# An antibody Fv against a halobacterial helix-turn-helix regulator

The target was a helix-turn-helix transcriptional regulator from Halobacteria, possibly a single domain of the full protein.

Target sequence: MNDLTGFQRDLLFVCAGHDHPSGQDIKAHIEEYLGGEVNNGRLYPNLDILVEAGLVEKGTLDQRTNYYELTEEGRRAIRQRWAWERRQHSRASDARSDNTVGSSAD

The site comprised a helical face from Asp48 to Ala53, the turn and strand running on to Thr60, and the loop around Gln63, with Asp3 and Glu73 nearby.

Starting Fv: VH: QVQLVQSGAELKKPGSSVKVSCKASGYTFTNAAINWVKQAPGQGLEWIGRIAALNDITHYNQDFKDKATLTVDKSTNTAYMELSSLRSEDTAVYYCARSRSLDLIDWGQGTLVTVSS VL: DIQMTQSPSTLSASVGDRVTITCKASENINYLLSWYQQKPGKAPKLLIYGASTLQTGVPSRFSGSGSGTDFTLTISSLQPDDFATYYCGQYSKLINTFGQGTKVEVK

In silico complex, binder last:
Amino acid sequence: MNDLTGFQRDLLFVCAGHDHPSGQDIKAHIEEYLGGEVNNGRLYPNLDILVEAGLVEKGTLDQRTNYYELTEEGRRAIRQRWAWERRQHSRASDARSDNTVGSSAD
Amino acid sequence: QVQLVQSGAELKKPGSSVKVSCKASGYTFTNAAINWVKQAPGQGLEWIGRIAALNDITHYNQDFKDKATLTVDKSTNTAYMELSSLRSEDTAVYYCARSRSLDLIDWGQGTLVTVSS
Amino acid sequence: DIQMTQSPSTLSASVGDRVTITCKASENINYLLSWYQQKPGKAPKLLIYGASTLQTGVPSRFSGSGSGTDFTLTISSLQPDDFATYYCGQYSKLINTFGQGTKVEVK
Repeated sequence: MNDLTGFQRDLLFVCAGHDHPSGQDIKAHIEEYLGGEVNNGRLYPNLDILVEAGLVEKGTLDQRTNYYELTEEGRRAIRQRWAWERRQHSRASDARSDNTVGSSAD
Repeated sequence: QVQLVQSGAELKKPGSSVKVSCKASGYTFTNAAINWVKQAPGQGLEWIGRIAALNDITHYNQDFKDKATLTVDKSTNTAYMELSSLRSEDTAVYYCARSRSLDLIDWGQGTLVTVSS
Repeated sequence: DIQMTQSPSTLSASVGDRVTITCKASENINYLLSWYQQKPGKAPKLLIYGASTLQTGVPSRFSGSGSGTDFTLTISSLQPDDFATYYCGQYSKLINTFGQGTKVEVK
């Protein structure tokens, strides 16, 4: 995830969550998440950046349609980001528990 | 305007190494990979490999994995290719090229590396 | 690796001729093919990508066609500037490969 924009990171996670998504499939999913339109002039250059970074591989569904799939490096990057995020969330929860005389119920 | 400017010609002895540079300008360096291509005298093009400027991820042609080492310096927008254990077969013009979704859209002027006894 | 085979290796032509160069991939690469032009002492230049899309600034006499394994570059009316060597290159995988080249020379 180093040096990715938030939008590029979100695109990478959309690629992770779907089986052989087309560019238009990715567009639909990212628009649902953001709650607004994403034009092709923003979408496709950023997918190309993920391909150029070695995180996504472009394949072909049919004569007109490409799909975008995580590389091994892309999958590793997702796992590493997820682990880091869990650690940050756990630290926040631990800090709140320490500041309150609270229980440590599971 | 995209430009890829390569270092000058090199004359090397067998067994030595060489490091060719490729300085990029006119685009966001981390948005694209830099590729390297060999062209031996009178021969066709042979892809050596590519390095992603964003994260240093590399992909190599298997024929070059023990010959070439690709690096980048993001602070100077410069890519490097080091060729080791030089032999006469390594005599060639070497090009750097910027890719776009892996097609090679912008090319450097080439660097002649000559390996002679 | 995906092997790319061009034919012919050399082609003699006159100005005004229609020139056709073919490229065959050892496996399905769909549309992920580019055509390059190279003149002596110069770097290659991208002409066509995605099998049929003209790169900006390339004359319309150049066209590309094909998909899957069989691809064609066509020059509809050869000009003096078009005597050069032409390469196909596939980019369907993380590894790029080139055809061996086709030299178009004066008849």

Antibody residues are labelled VH or VL and numbered sequentially along each chain; all other residues belong to the target. At the start, VH met the helix and VL reached the strand and loop. The structures and effects on binding described here were plausible estimates from computation, and none was measured.

## The helical face

The first trial, VH L54Y, was expected to reduce affinity greatly. In CDR-H2, VH Leu54 had rested against Asp3 and Ala53. The tyrosine variant could not be placed reliably on the target, perhaps because its longer, rigid side chain did not fit there.

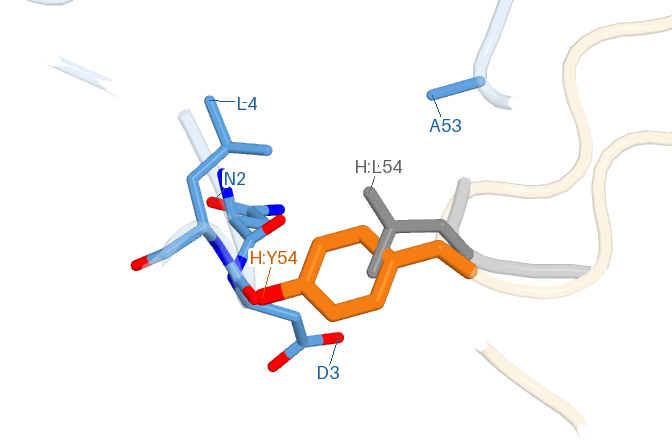
VH L54Y overlaid on the earlier pose near Asp3 and Ala53, with the old side chain gray, the new one orange and target residues blue. Dashes in these pictures mark polar contacts in a single prediction; only those that persist from model to model count as bonds in the text.

A large loss of affinity was also expected from the second trial, VH R100I + VH L102Y + VL N30H. VH Arg100 had grazed Glu52, VH Leu102 had lain against Val51 while its backbone hydrogen-bonded to Glu52, and VL Asn30 had touched Thr60. No dependable complex emerged, and the loss could not be assigned to one mutation.

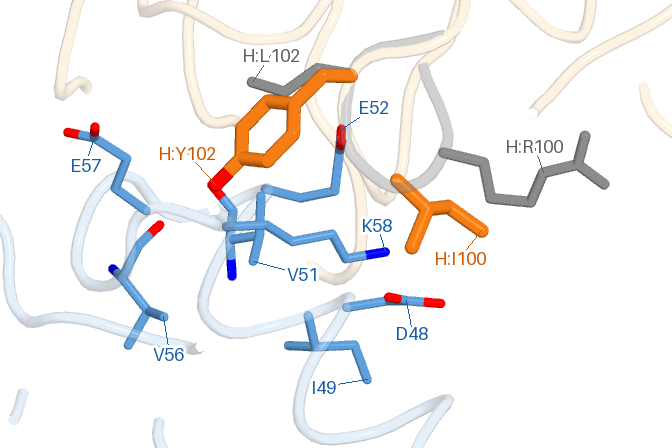
VH R100I and VH L102Y overlaid on the earlier pose near Asp48, Val51 and Glu52.

## The first CDRs and the neighbourhood of Glu52

VL Y31S, in the third trial, was expected to leave affinity about the same. The CDR-L1 tyrosine had leaned on Gln63, whereas serine only brushed Thr60. The aromatic contact apparently contributed little.

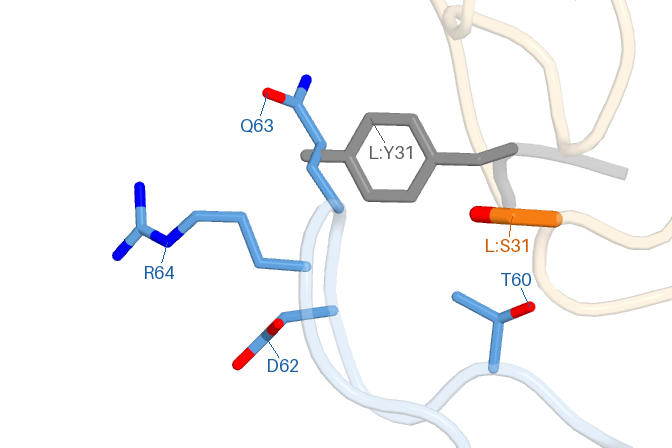
VL Y31S beside Thr60, Gln63 and Arg64.

In the fourth trial, VH A32S was expected to enhance affinity, and it became the best design so far. Alanine and serine both made only glancing contact with Glu52, so direct contacts did not explain the gain. The hydroxyl may have steadied CDR-H1, where the backbone of neighbouring VH Ala33 bonded to Glu52.

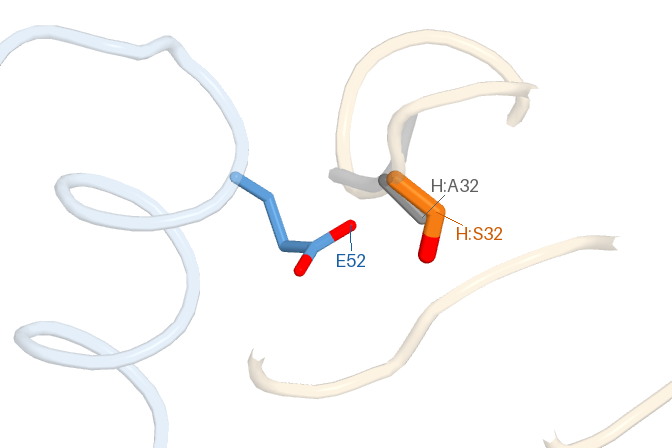
VH A32S next to Glu52.

The fifth trial combined VH H59N + VH S99N + VL S92Y and was expected to reduce affinity sharply. VH His59 had skimmed Gly54 and Glu73, and VL Ser92 had skimmed Lys58 and Thr60, while VH Ser99 had hydrogen-bonded to Glu52. The variant had no reliable binding mode. Disturbing that bond was one possible cause, but the mutations were not separated.

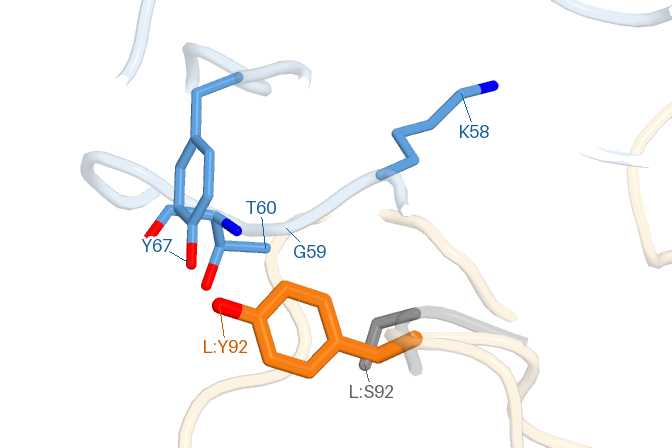
VL S92Y overlaid on the earlier pose near Lys58, Gly59 and Thr60.

## The loop beyond Thr60

Little change in affinity was expected from VL N30S, the sixth trial. In the best design so far, VL Asn30 lay against Thr60, Gln63 and Arg64 and hydrogen-bonded to Asn66 and the backbones of Asp62 and Thr65. Serine kept the Thr60 contact and bonded to the Gln63 backbone, suggesting that the larger network was dispensable.

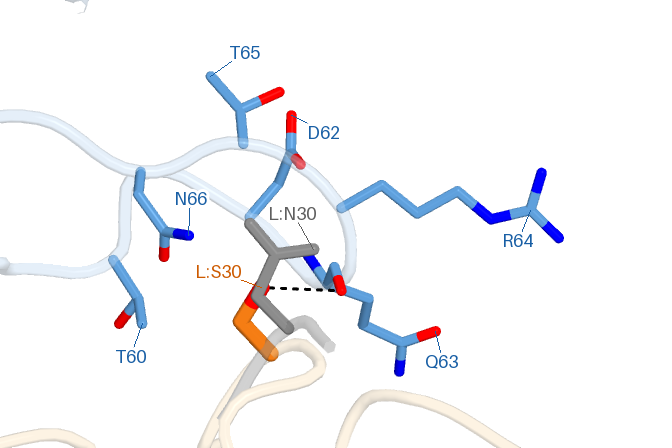
VL N30S at the loop from Thr60 to Asn66.

The seventh trial, VL N30V, was expected to reduce affinity substantially. Valine touched Thr60 and Gln63 but made none of the asparagine's hydrogen bonds. A branched, nonpolar side chain may have crowded the loop's polar groups while offering them no partner.

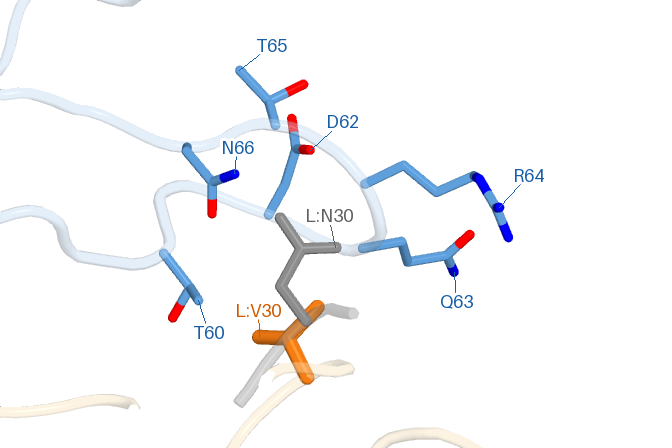
VL N30V beside Thr60, Gln63 and Asn66.

## The end of the helix and the Gln63 edge

With VH A52V, the eighth trial, expected affinity fell steeply. VH Ala52 had sat directly against Ala53, and the valine variant found no convincing position. The close fit between the alanines probably left no room for extra methyl groups.

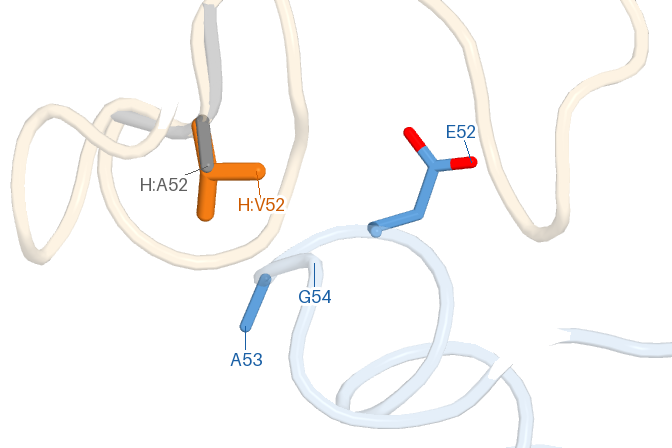
VH A52V overlaid on the earlier pose near Glu52, Ala53 and Gly54.

VL Y31R, the ninth trial, was expected to enhance affinity and joined VH A32S in the best design so far. The tyrosine had by then been resting on Arg64, while arginine only grazed Gln63. The contacts gave no clear explanation, although a positive charge might have suited this acidic target in a way that neutral serine did not.

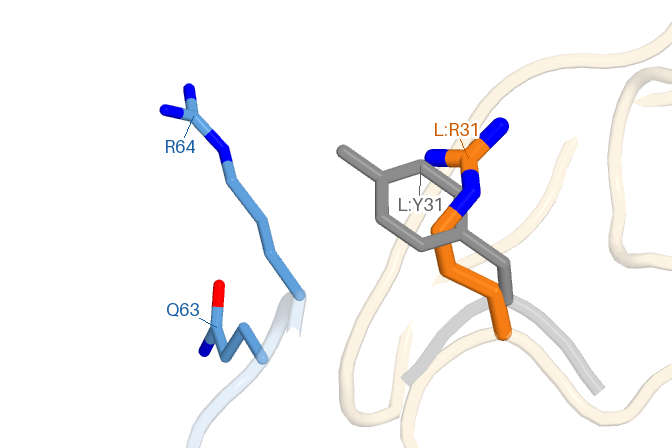
VL Y31R near Gln63 and Arg64.

The tenth trial, VH N55M, was expected to reduce affinity greatly. VH Asn55 had hydrogen-bonded to the Ala53 backbone at the end of the helix, where carbonyl groups often lack partners. Methionine, whose side chain cannot donate such a bond, settled against Leu55 instead. Elsewhere, VL Asn30 lost a bond to the Arg64 backbone.

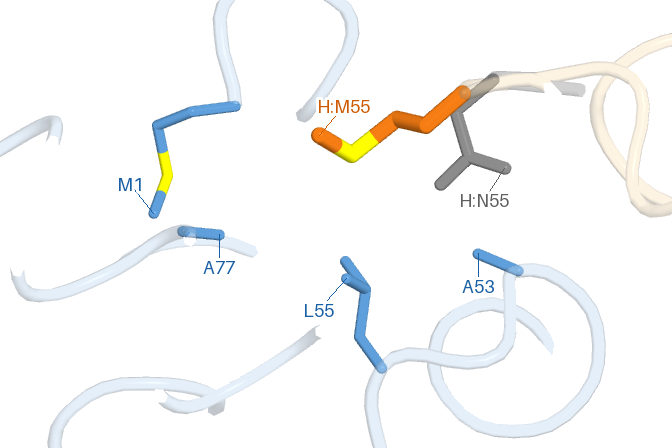
VH N55M beside Ala53 and Leu55.

## The acidic patch and Ile49

Reduced affinity was expected from the eleventh trial, VH R100K + VL N28H + VL S92E. VH Arg100 had brushed Asp48 and Glu52, but lysine reached only Glu52. VL His28 lost the asparagine's faint contact with Thr60. VL Ser92 had grazed Lys58, whereas glutamate brought a negative charge close to Glu57.

VL Arg31 gained contact with Thr60 and Gln63, but VH Ser101 lost its hydrogen bond to Lys58, and VL Asn30 lost those to the Arg64 and Thr65 backbones. Charge repulsion may have contributed, though no mutation was isolated.

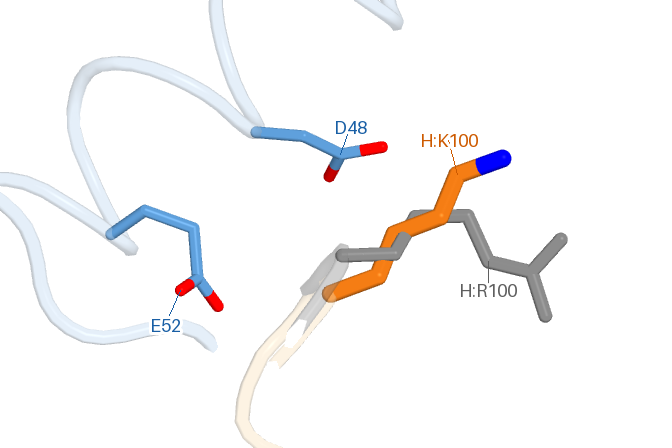
VH R100K near Asp48 and Glu52.

VH S99I, in the twelfth trial, was expected to reduce affinity severely. It removed the CDR-H3 hydroxyl that bonded to Glu52, and no credible complex was obtained. Together with the earlier combination containing asparagine here, this suggested a need for a side chain both small and polar.

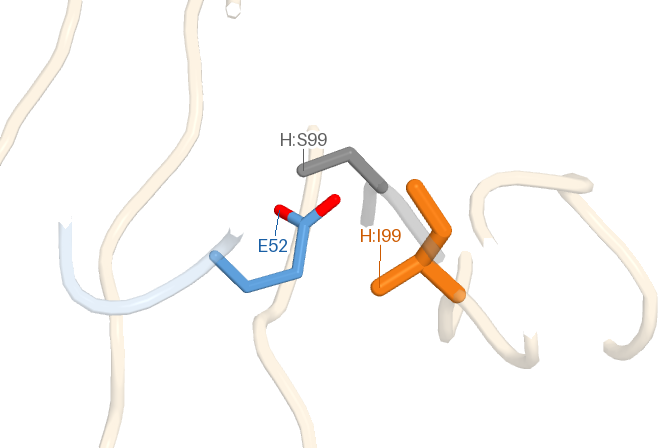
VH S99I beside Glu52.

The thirteenth trial, VH N31P, also brought a large expected drop in affinity. Proline touched Ile49 as asparagine had, but VH Leu54 lost contact with Ala53 while VL Lys93 gained contact with Glu57. Proline's constrained backbone may have altered CDR-H1 and shifted the antibody.

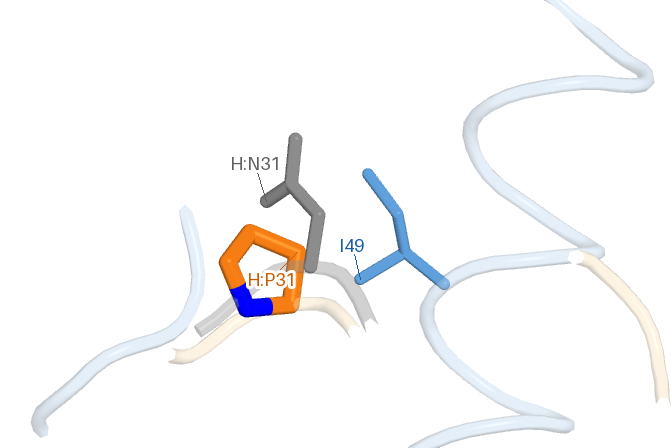
VH N31P against Ile49.

## The turn and strand after Ala53

In the fourteenth trial, VH N55G was expected to reduce affinity, though less than methionine. Glycine gave up the bond to the Ala53 backbone and made no lasting contact in its place.

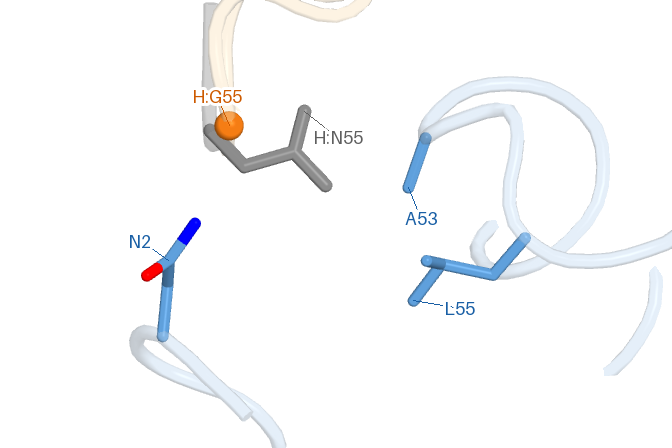
VH N55G near Ala53 and Leu55.

VH N55S, the fifteenth trial, was likewise expected to reduce affinity. Serine retained the bond to the Ala53 backbone, so that bond alone did not explain the preference for asparagine. The amide's reach or geometry may have mattered too.

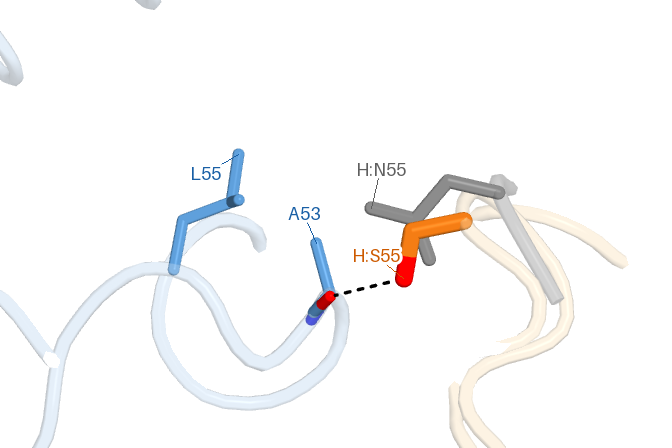
VH N55S beside Ala53 and Leu55.

The sixteenth trial, VH I57L + VL N30G + VL L32M, was expected to enhance affinity, and all three mutations were kept. VH Leu57 met Gly54 and Glu73 as isoleucine had. VL Met32 extended the leucine's contact with Lys58 to Gly59, plausibly because a flexible side chain could follow the strand. VL Gly30 gave up the asparagine's hydrogen-bond network and only brushed Thr60, and VL Leu94 lost contact with Glu57 and Thr71. No single mutation could be credited.

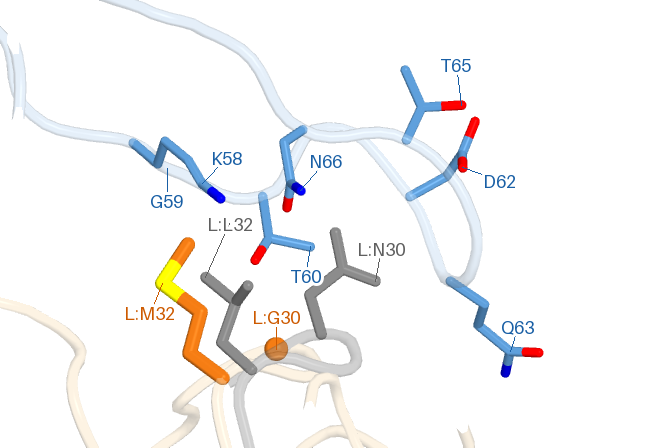
VL N30G and VL L32M beside Lys58, Gly59, Thr60 and the adjoining loop.

## What the target favored

The best design overall carried VH A32S + VH I57L + VL N30G + VL Y31R + VL L32M. It was expected to have much higher affinity than the starting Fv, with moderate confidence in the modelled interface.

Final Fv: VH: QVQLVQSGAELKKPGSSVKVSCKASGYTFTNSAINWVKQAPGQGLEWIGRIAALNDLTHYNQDFKDKATLTVDKSTNTAYMELSSLRSEDTAVYYCARSRSLDLIDWGQGTLVTVSS VL: DIQMTQSPSTLSASVGDRVTITCKASENIGRMLSWYQQKPGKAPKLLIYGASTLQTGVPSRFSGSGSGTDFTLTISSLQPDDFATYYCGQYSKLINTFGQGTKVEVK

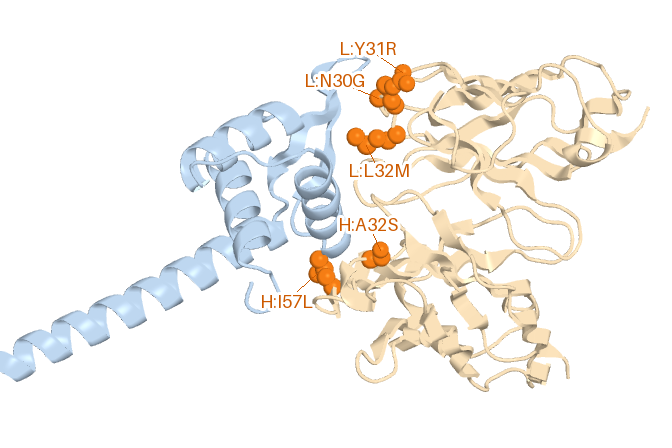
The final complex, with the target pale blue, the antibody pale orange and the mutated side chains as orange spheres.

The predictions favored an interface centred on Glu52, held by the VH Ser99 hydroxyl and the backbones of VH Ala33, VH Ser101 and VH Leu102. VH Ser101 also bonded to Asp48 and Lys58, VH Leu102 covered Val51, and framework VH Lys74 formed a salt bridge with Asp3. Around Ala53, the preferred residues were a small alanine at VH 52, an aliphatic leucine at VH 54 and a hydrogen-bonding asparagine at VH 55.

The margins allowed more change. Serine was favored at VH 32 and arginine at VL 31, while VL 30 accepted asparagine, serine or glycine. Leucine at VH 57 and methionine at VL 32 were supported only in combination with that glycine. The predictions argued against added bulk near Ala53, nonpolar replacements at VH 55 or VH 99, proline at VH 31, valine at VL 30 and, more tentatively, negative charge near Glu57.